Reading the interface between a minibinder and a fish crystallin domain

The target is a beta/gamma crystallin 'Greek key' domain-containing protein from teleost fish, possibly a single domain of it. The binder is a helical protein of 63 residues.

Target sequence: MGTPRTSLNIIFYEDRNFMGRHYECMSDCADMHSYLSRCHSCRVESGCFMVYDRPNYMGNQYFFRRGEYADYMSMMDCIRSCRMIPMYRGSYRLRIYERENFGGQMYELMDDCDSIMDHYRMSDCMSCHVMDGHWLMYEQPHYRGRMMYLRPGEYRSFREMGYGGTRFMSMRRMVDM

Starting binder: MKLTKKEALDVLEFASEIHQGGPQDDLEELIKDKDFENKDDLVEFAKKEFGEEFGKFVKKMLK

Folding the sequences together gives this model.
Amino acid sequence: MGTPRTSLNIIFYEDRNFMGRHYECMSDCADMHSYLSRCHSCRVESGCFMVYDRPNYMGNQYFFRRGEYADYMSMMDCIRSCRMIPMYRGSYRLRIYERENFGGQMYELMDDCDSIMDHYRMSDCMSCHVMDGHWLMYEQPHYRGRMMYLRPGEYRSFREMGYGGTRFMSMRRMVDM
Amino acid sequence: MKLTKKEALDVLEFASEIHQGGPQDDLEELIKDKDFENKDDLVEFAKKEFGEEFGKFVKKMLK
């Protein structure tokens, strides 16, 4: 077992090179502007985080694993929210549907899929139910295009995620975090 | 100014980590026969191979 306090954390700093005021996030943060008016560097001490350029986990998504990001804010203007990606050890199960609201053909995946067209003759995944595990979904085959991180839950439409993409063509499990 | 293979590889590896959740391709193999005469060449390659948003990210990295 781990310690009584397991620390998965990302630390955001106002200025480059970890200078200035800072804010430590150990879970989710829906609006970074509640804590810092700007952020020019960050450090992931433990765990993995998904970072978003809009509040409420919307917009473009950027994956941050353990490491130092001394001046990456110029690349990701307007970091506004972040989500902790918890460690998960268990089975992986995802149901993909060709239309919104769980419509059309359904396939259940327990492993990565680099092309739903090649494996299932399905052109698009437009809704899904993440039964087990955490998943990365991609707009194009072979893990290309915009990436979206999905937790266990029901996703009847992807339009509400704030970046315009509404379908996926490849997906993989988040393992080895 | 012309980019070395190592410089291009380093940029693409970092972008893949951030924008794809880790490299999903053999990037060295992908660029083995490419020459990048300047930063814009790498940006256009990245757009074509990985998509518009990935390419925009690479462009910001190279500023």

The site spans target strands bearing Y62, F63, F64, Y69, Y138 and R172, a short helix around M75, and loops bearing R65, D77 and Y143 to R146. Every structure and binding outcome described here is computed rather than measured. All mutations are in the binder, and each variant is built on the best design so far and compared with it.

Q: Binder I18, in helix 1, rests on target Y62 and F64 and forms a backbone hydrogen bond with F63. How does I18L bind?

A: It is predicted to bind more weakly, with no reliable pose. Leucine is equally hydrophobic but branches differently, so this aromatic patch probably selects for shape.

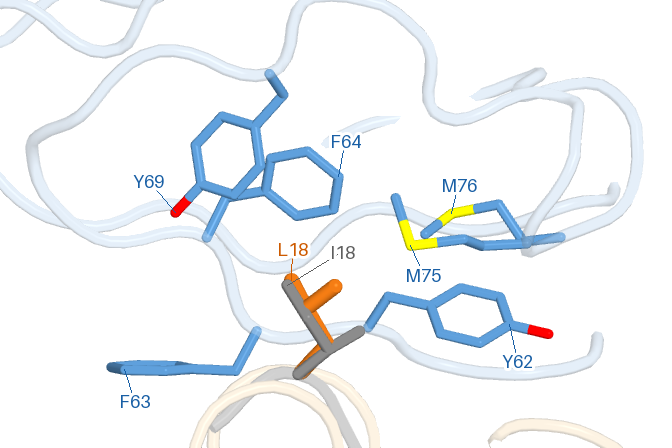
I18L beside target Y62, F63 and F64, with the old side chain gray, the new one orange and target residues blue, as in all close-ups. In every panel, a dashed line is a polar contact in that particular model; only those that persist from model to model count as bonds in the text.

Q: Binder E17 forms a salt bridge with target R65, and K60, in helix 4, lies against target M75. What is the outcome of E17V with K60A?

A: Predicted binding is greatly impaired, and the pose is uncertain. Losing either the charge pair or lysine's long chain could be responsible.

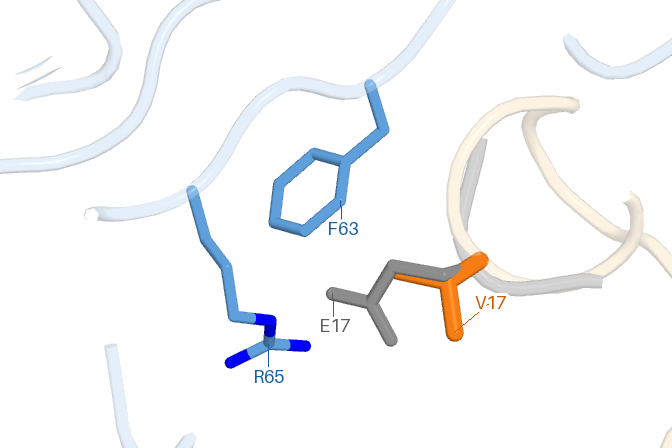
E17V, overlaid on the earlier pose, near target F63 and R65.

Q: Binder Q20 hydrogen-bonds with target Y138, Y143 and R172, F50 contacts target R144 and G145, and M61 touches target M75. Do Q20H, F50L and M61I together damage the interface?

A: Yes, binding is expected to suffer badly. No dependable pose emerges, and the three effects cannot be separated.

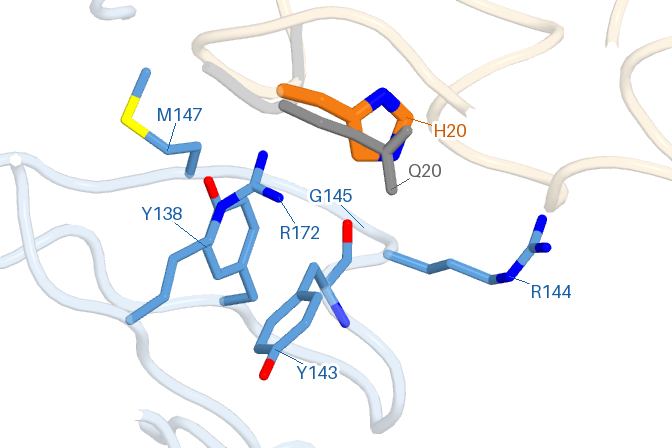
Q20H among target Y138, Y143 and R172.

Q: The backbone of binder E49, in helix 3, hydrogen-bonds to target R144. How does E49G bind?

A: Far more weakly, by prediction, and without a settled pose. Glycine may loosen the helix, and it removes a negative charge near the arginine.

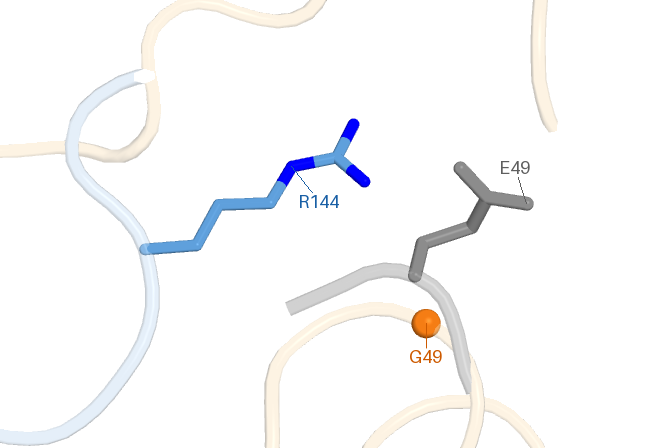
E49G near target R144.

Q: What follows from I18F with E49N, changing the binder's contacts with target Y62 and F64 and with target R144?

A: Computed binding is severely impaired, leaving no trustworthy pose. The ring may crowd the aromatic patch, or the lost charge may matter.

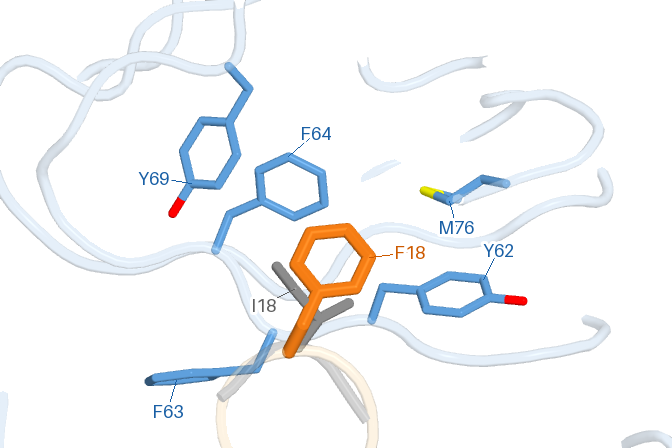
I18F beside target Y62, F64 and Y69.

Q: Binder K60 leans on target M75. Does K60V alone harm the interface?

A: Yes, predicted binding suffers greatly, and the binder cannot be placed with confidence. Valine probably lacks lysine's reach, and its branching suits a helix less well.

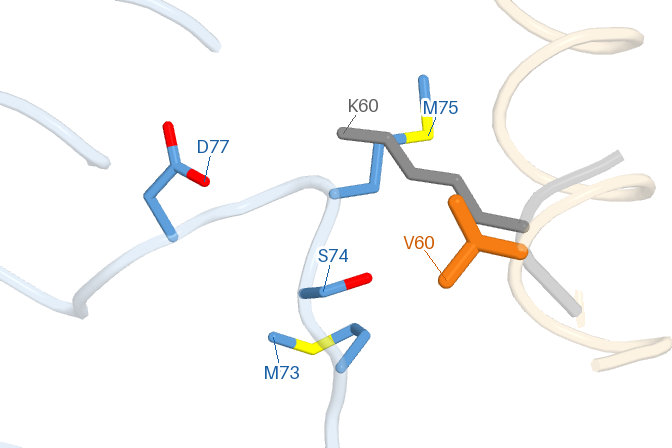
K60V near target M75 and D77.

Q: Binder H19 touches target Y62, E53 pairs with target R146, and K60 touches target M75. How does the variant with H19F, E53M and K60R bind?

A: It is predicted to bind more tightly, and all three mutations carry forward. F19 still meets Y62, while M53 has no stable partner. R60 lies along target M75 and M76 and forms a salt bridge with D77. That is a plausible source of the gain, although arginine is not tested alone.

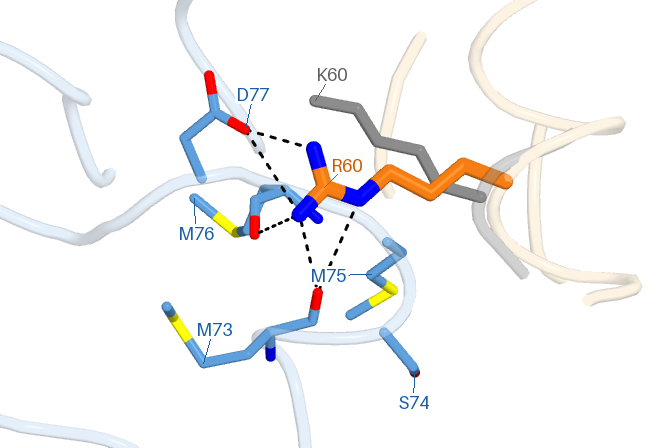
K60R alongside target M75, M76 and D77.

Q: Binder E17 and R60 pair with target R65 and D77, respectively. What is the outcome of E17R with R60A?

A: Modelled binding is greatly impaired, with no clear pose. Both salt bridges become impossible, which likely explains the loss.

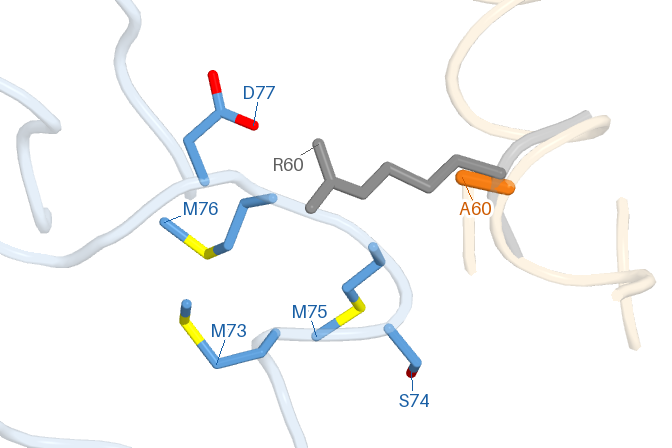
R60A, overlaid on the earlier pose, near target M75, M76 and D77.

Q: The backbone of binder Q20 hydrogen-bonds to target Y138 and R172. Does Q20I hurt the interface?

A: Yes, binding is expected to suffer heavily. The Y138 bond survives, but the R172 bond disappears. A branched, nonpolar side chain may shift the backbone in this polar spot.

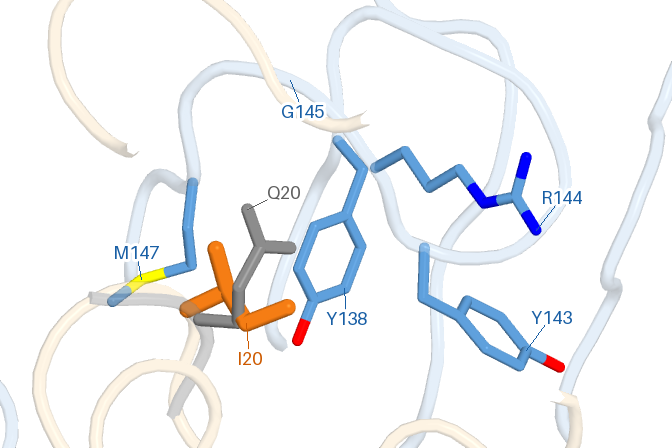
Q20I near target Y138, Y143 and G145.

Q: Binder I18 sits against target Y62, F64 and Y69, F19 touches target Y62, and E49 now has a salt bridge with target R144. How does the variant with I18Y, F19Y and E49W bind?

A: Much more weakly in the prediction, which finds no convincing pose. Added bulk and the missing charge are both possible causes.

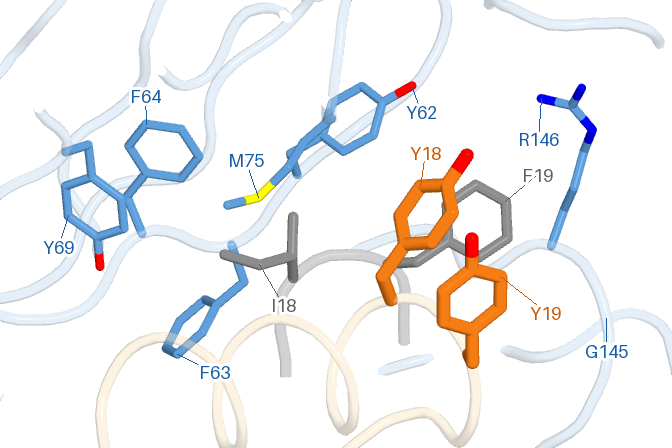
I18Y and F19Y near target Y62, F64, Y69 and R146.

Q: Binder Q24 grazes the target loop from H142 to R144, F50 contacts target R144 and G145, and F57 rests on target M75. What results from Q24M, F50V and F57Y?

A: Predicted binding is strongly impaired. M24 still only grazes the loop, and Y57 adds target Y72. However, V50 loses the packing on R144 and the backbone bond to G145, and binder E49 loses its salt bridge. A loosened hold on this loop may outweigh the additions.

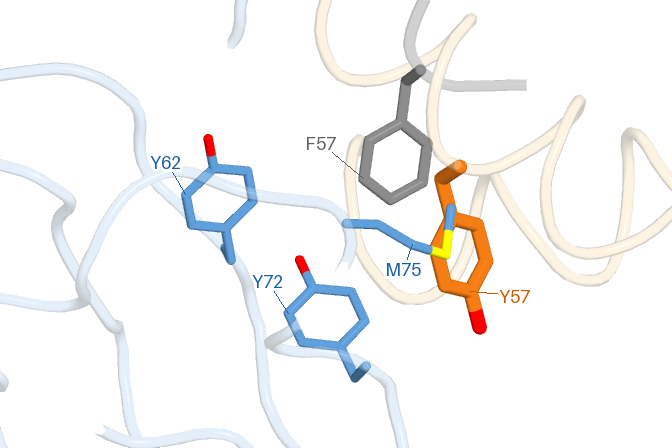
F57Y beside target Y62, Y72 and M75.

Q: Does Q20P, at the binder residue whose backbone bonds to target Y138 and R172, damage the interface?

A: Yes, computed binding suffers severely, and no firm pose is found. Proline lacks a backbone NH and restricts the chain, probably disrupting that bonding geometry.

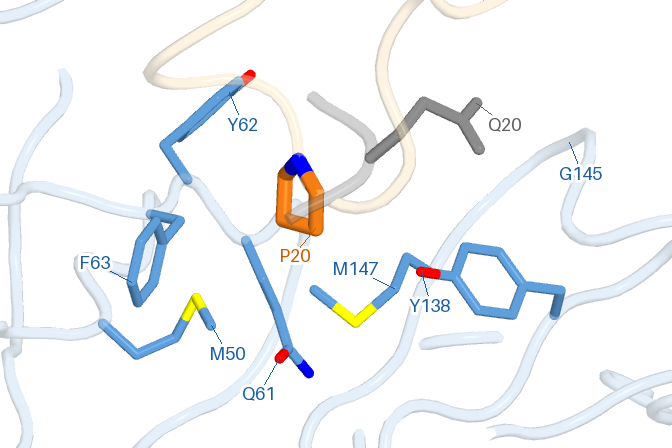
Q20P near target Y138, G145 and M147.

Q: Binder Q20 bonds to target Y138 and R172, F57 touches target M75, and R60 engages target M75 to D77. How does the variant with Q20M, F57Y and R60V bind?

A: It is predicted to bind more weakly. M20 keeps both backbone bonds and Y57 adds target Y72, but V60 only brushes target D71. The loss of arginine's contacts is a likely contributor.

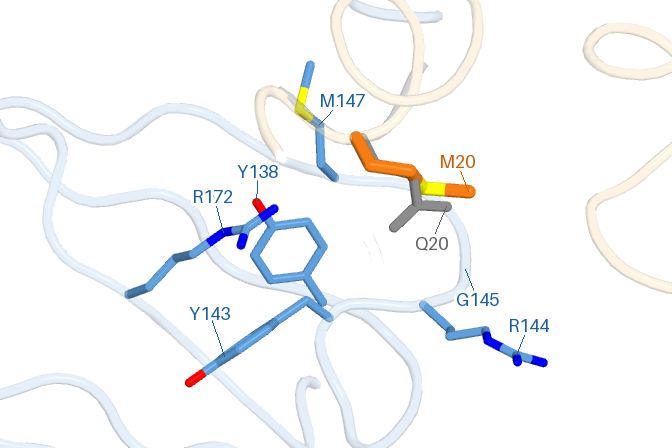
Q20M among target Y138, Y143 and R172.

Q: Binder F19 touches target Y62, while E49 and R60 pair with target R144 and D77. What is the outcome of F19M, E49M and R60A?

A: Modelled binding is badly impaired, and the placement is unreliable. Removing a ring and two charged partners together leaves the cause unresolved.

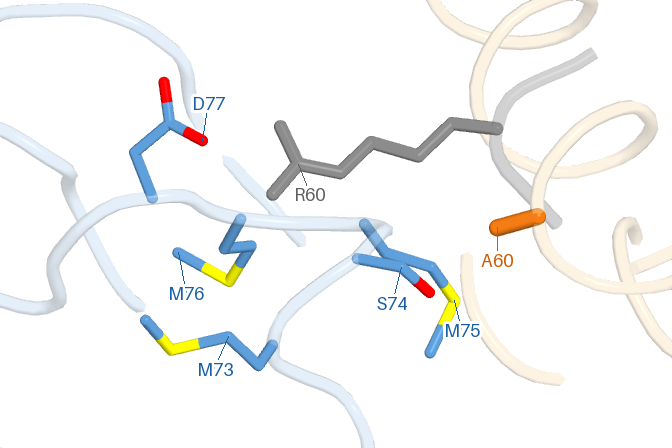
R60A near target M75, M76 and D77.

Q: Binder E17 pairs with target R65, while E49 and F50 hold target R144 and G145. Do E17R, E49Q and F50L harm the interface?

A: Yes, binding is expected to suffer. R17 lies against the like-charged R65, Q49 hardly reaches R144, and L50 has no lasting contact. Any of these could contribute.

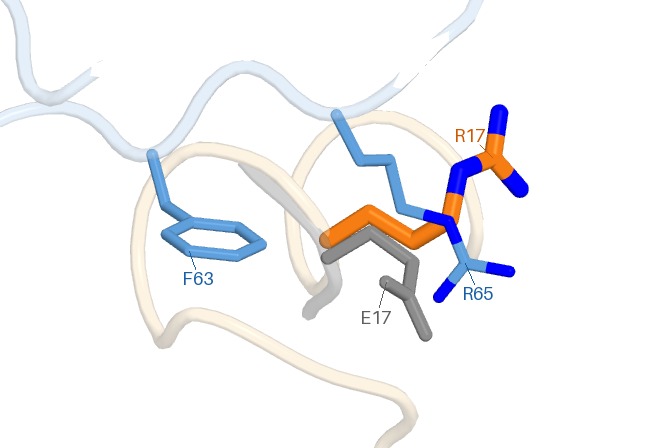
E17R beside target F63 and R65.

Q: Binder Q20 bonds to target Y138 and R172, and F50 packs against target R144 and bonds to G145. How does Q20N with F50N bind?

A: It is predicted to bind more tightly, and both mutations carry forward. N20 keeps its backbone bonds and packs against Y138, N50 stays on R144, and both side chains hydrogen-bond to the G145 backbone. Binder I18 also gains target M75, while F19 trades target Y62 for R146. Short amides seem to suit the loop's backbone, though neither can be credited alone.

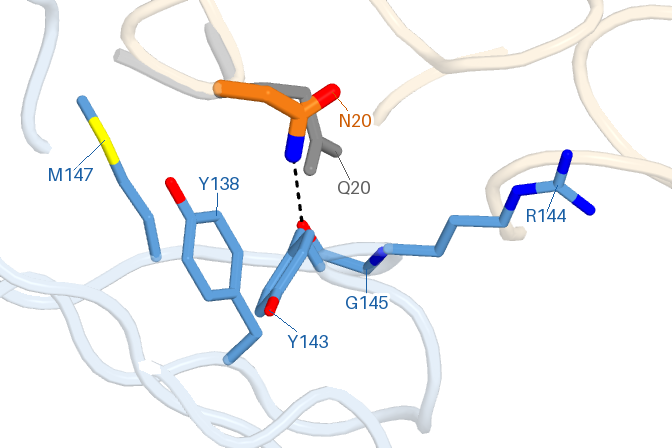
Q20N near target Y138, Y143 and G145.

Q: Binder F57 rests on target Y62 and M75. What is the outcome of F57Y alone?

A: Predicted binding is impaired. Y57 keeps both partners, but binder R60 loses a hydrogen bond to the backbone of target M73. The added hydroxyl may nudge helix 4 out of place.

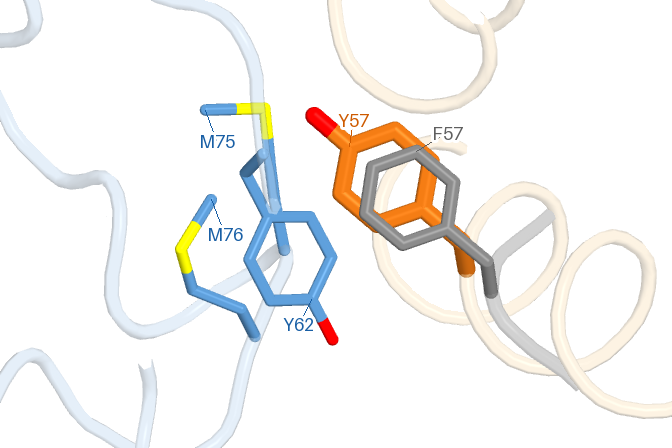
F57Y beside target Y62, M75 and M76.

Q: Binder E49 forms a salt bridge with target R144. Does E49D damage the interface?

A: No, it is expected to benefit binding, and it carries forward. D49 keeps the bridge, binder D26 forms another to R144, Q24 packs against that arginine, and N20 bonds to the backbone of target Y143. The shorter acid may let the loop settle closer, outweighing lost packing of binder F14 on target M75 and binder R60 on target D77.

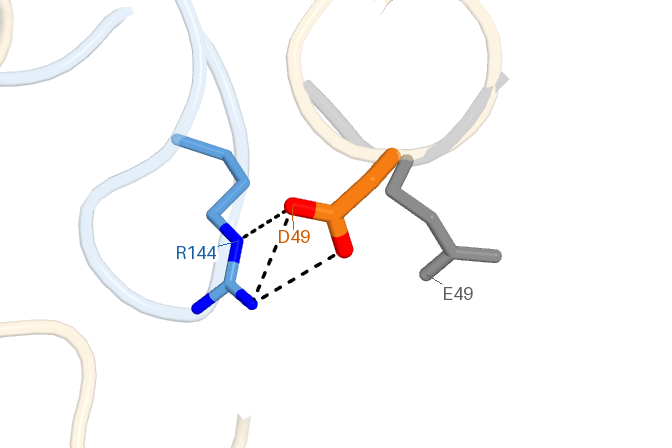
E49D next to target R144.

Q: Binder F19 lies on target R146, and L30, in helix 2, skims target R144. How does F19R with L30Y bind?

A: It is predicted to bind far more weakly. R19 leaves R146 for target Y62 and the Q61 backbone, while Y30 still only skims R144. Binder F14 regains target M75, but M61 loses it. Repulsion from R146 may play a part, though the tyrosine's effect is not separated.

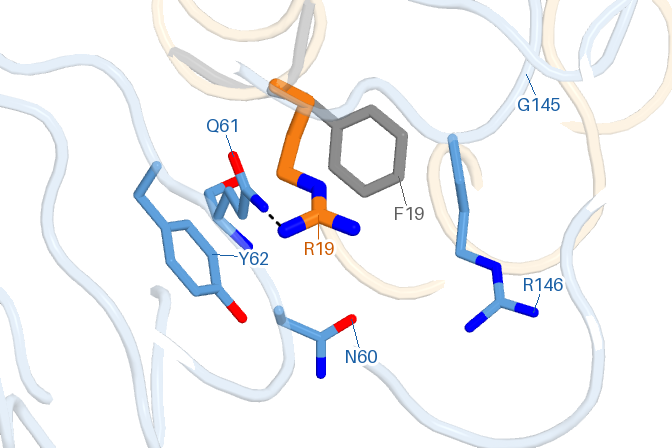
F19R near target Q61, Y62 and R146.

The best design overall carries H19F, Q20N, E49D, F50N, E53M and K60R. Its modelled interface is confident, and it is predicted to bind far better than the starting binder.

Final binder: MKLTKKEALDVLEFASEIFNGGPQDDLEELIKDKDFENKDDLVEFAKKDNGEMFGKFVKRMLK

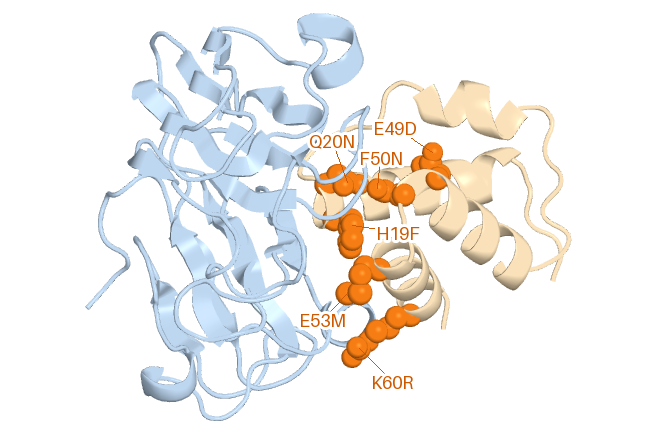
The whole final complex, with the target pale blue, the binder pale orange and side chains that differ from the start as orange spheres.

For this target, the predictions favor hydrophobic side chains of well-matched shape on the patch around target Y62, F64 and M75: isoleucine at binder position 18 and phenylalanine at 57. Around the target loop from Y143 to R146, they favor aspartate at 49, supported by binder D26, and asparagines at 20 and 50, with the backbone of 20 bonded to target Y138 and R172. They also favor a long, positive side chain at 60, with arginine reaching target D77. Glutamate at 17, opposite target R65, and phenylalanine at 19, on target R146, look worth keeping, although they are only ever changed alongside other positions.

The predictions argue against leucine or aromatic rings at 18, isoleucine or proline at 20, uncharged residues at 49, tyrosine at 57, short side chains at 60, and positive charges facing the target's arginines.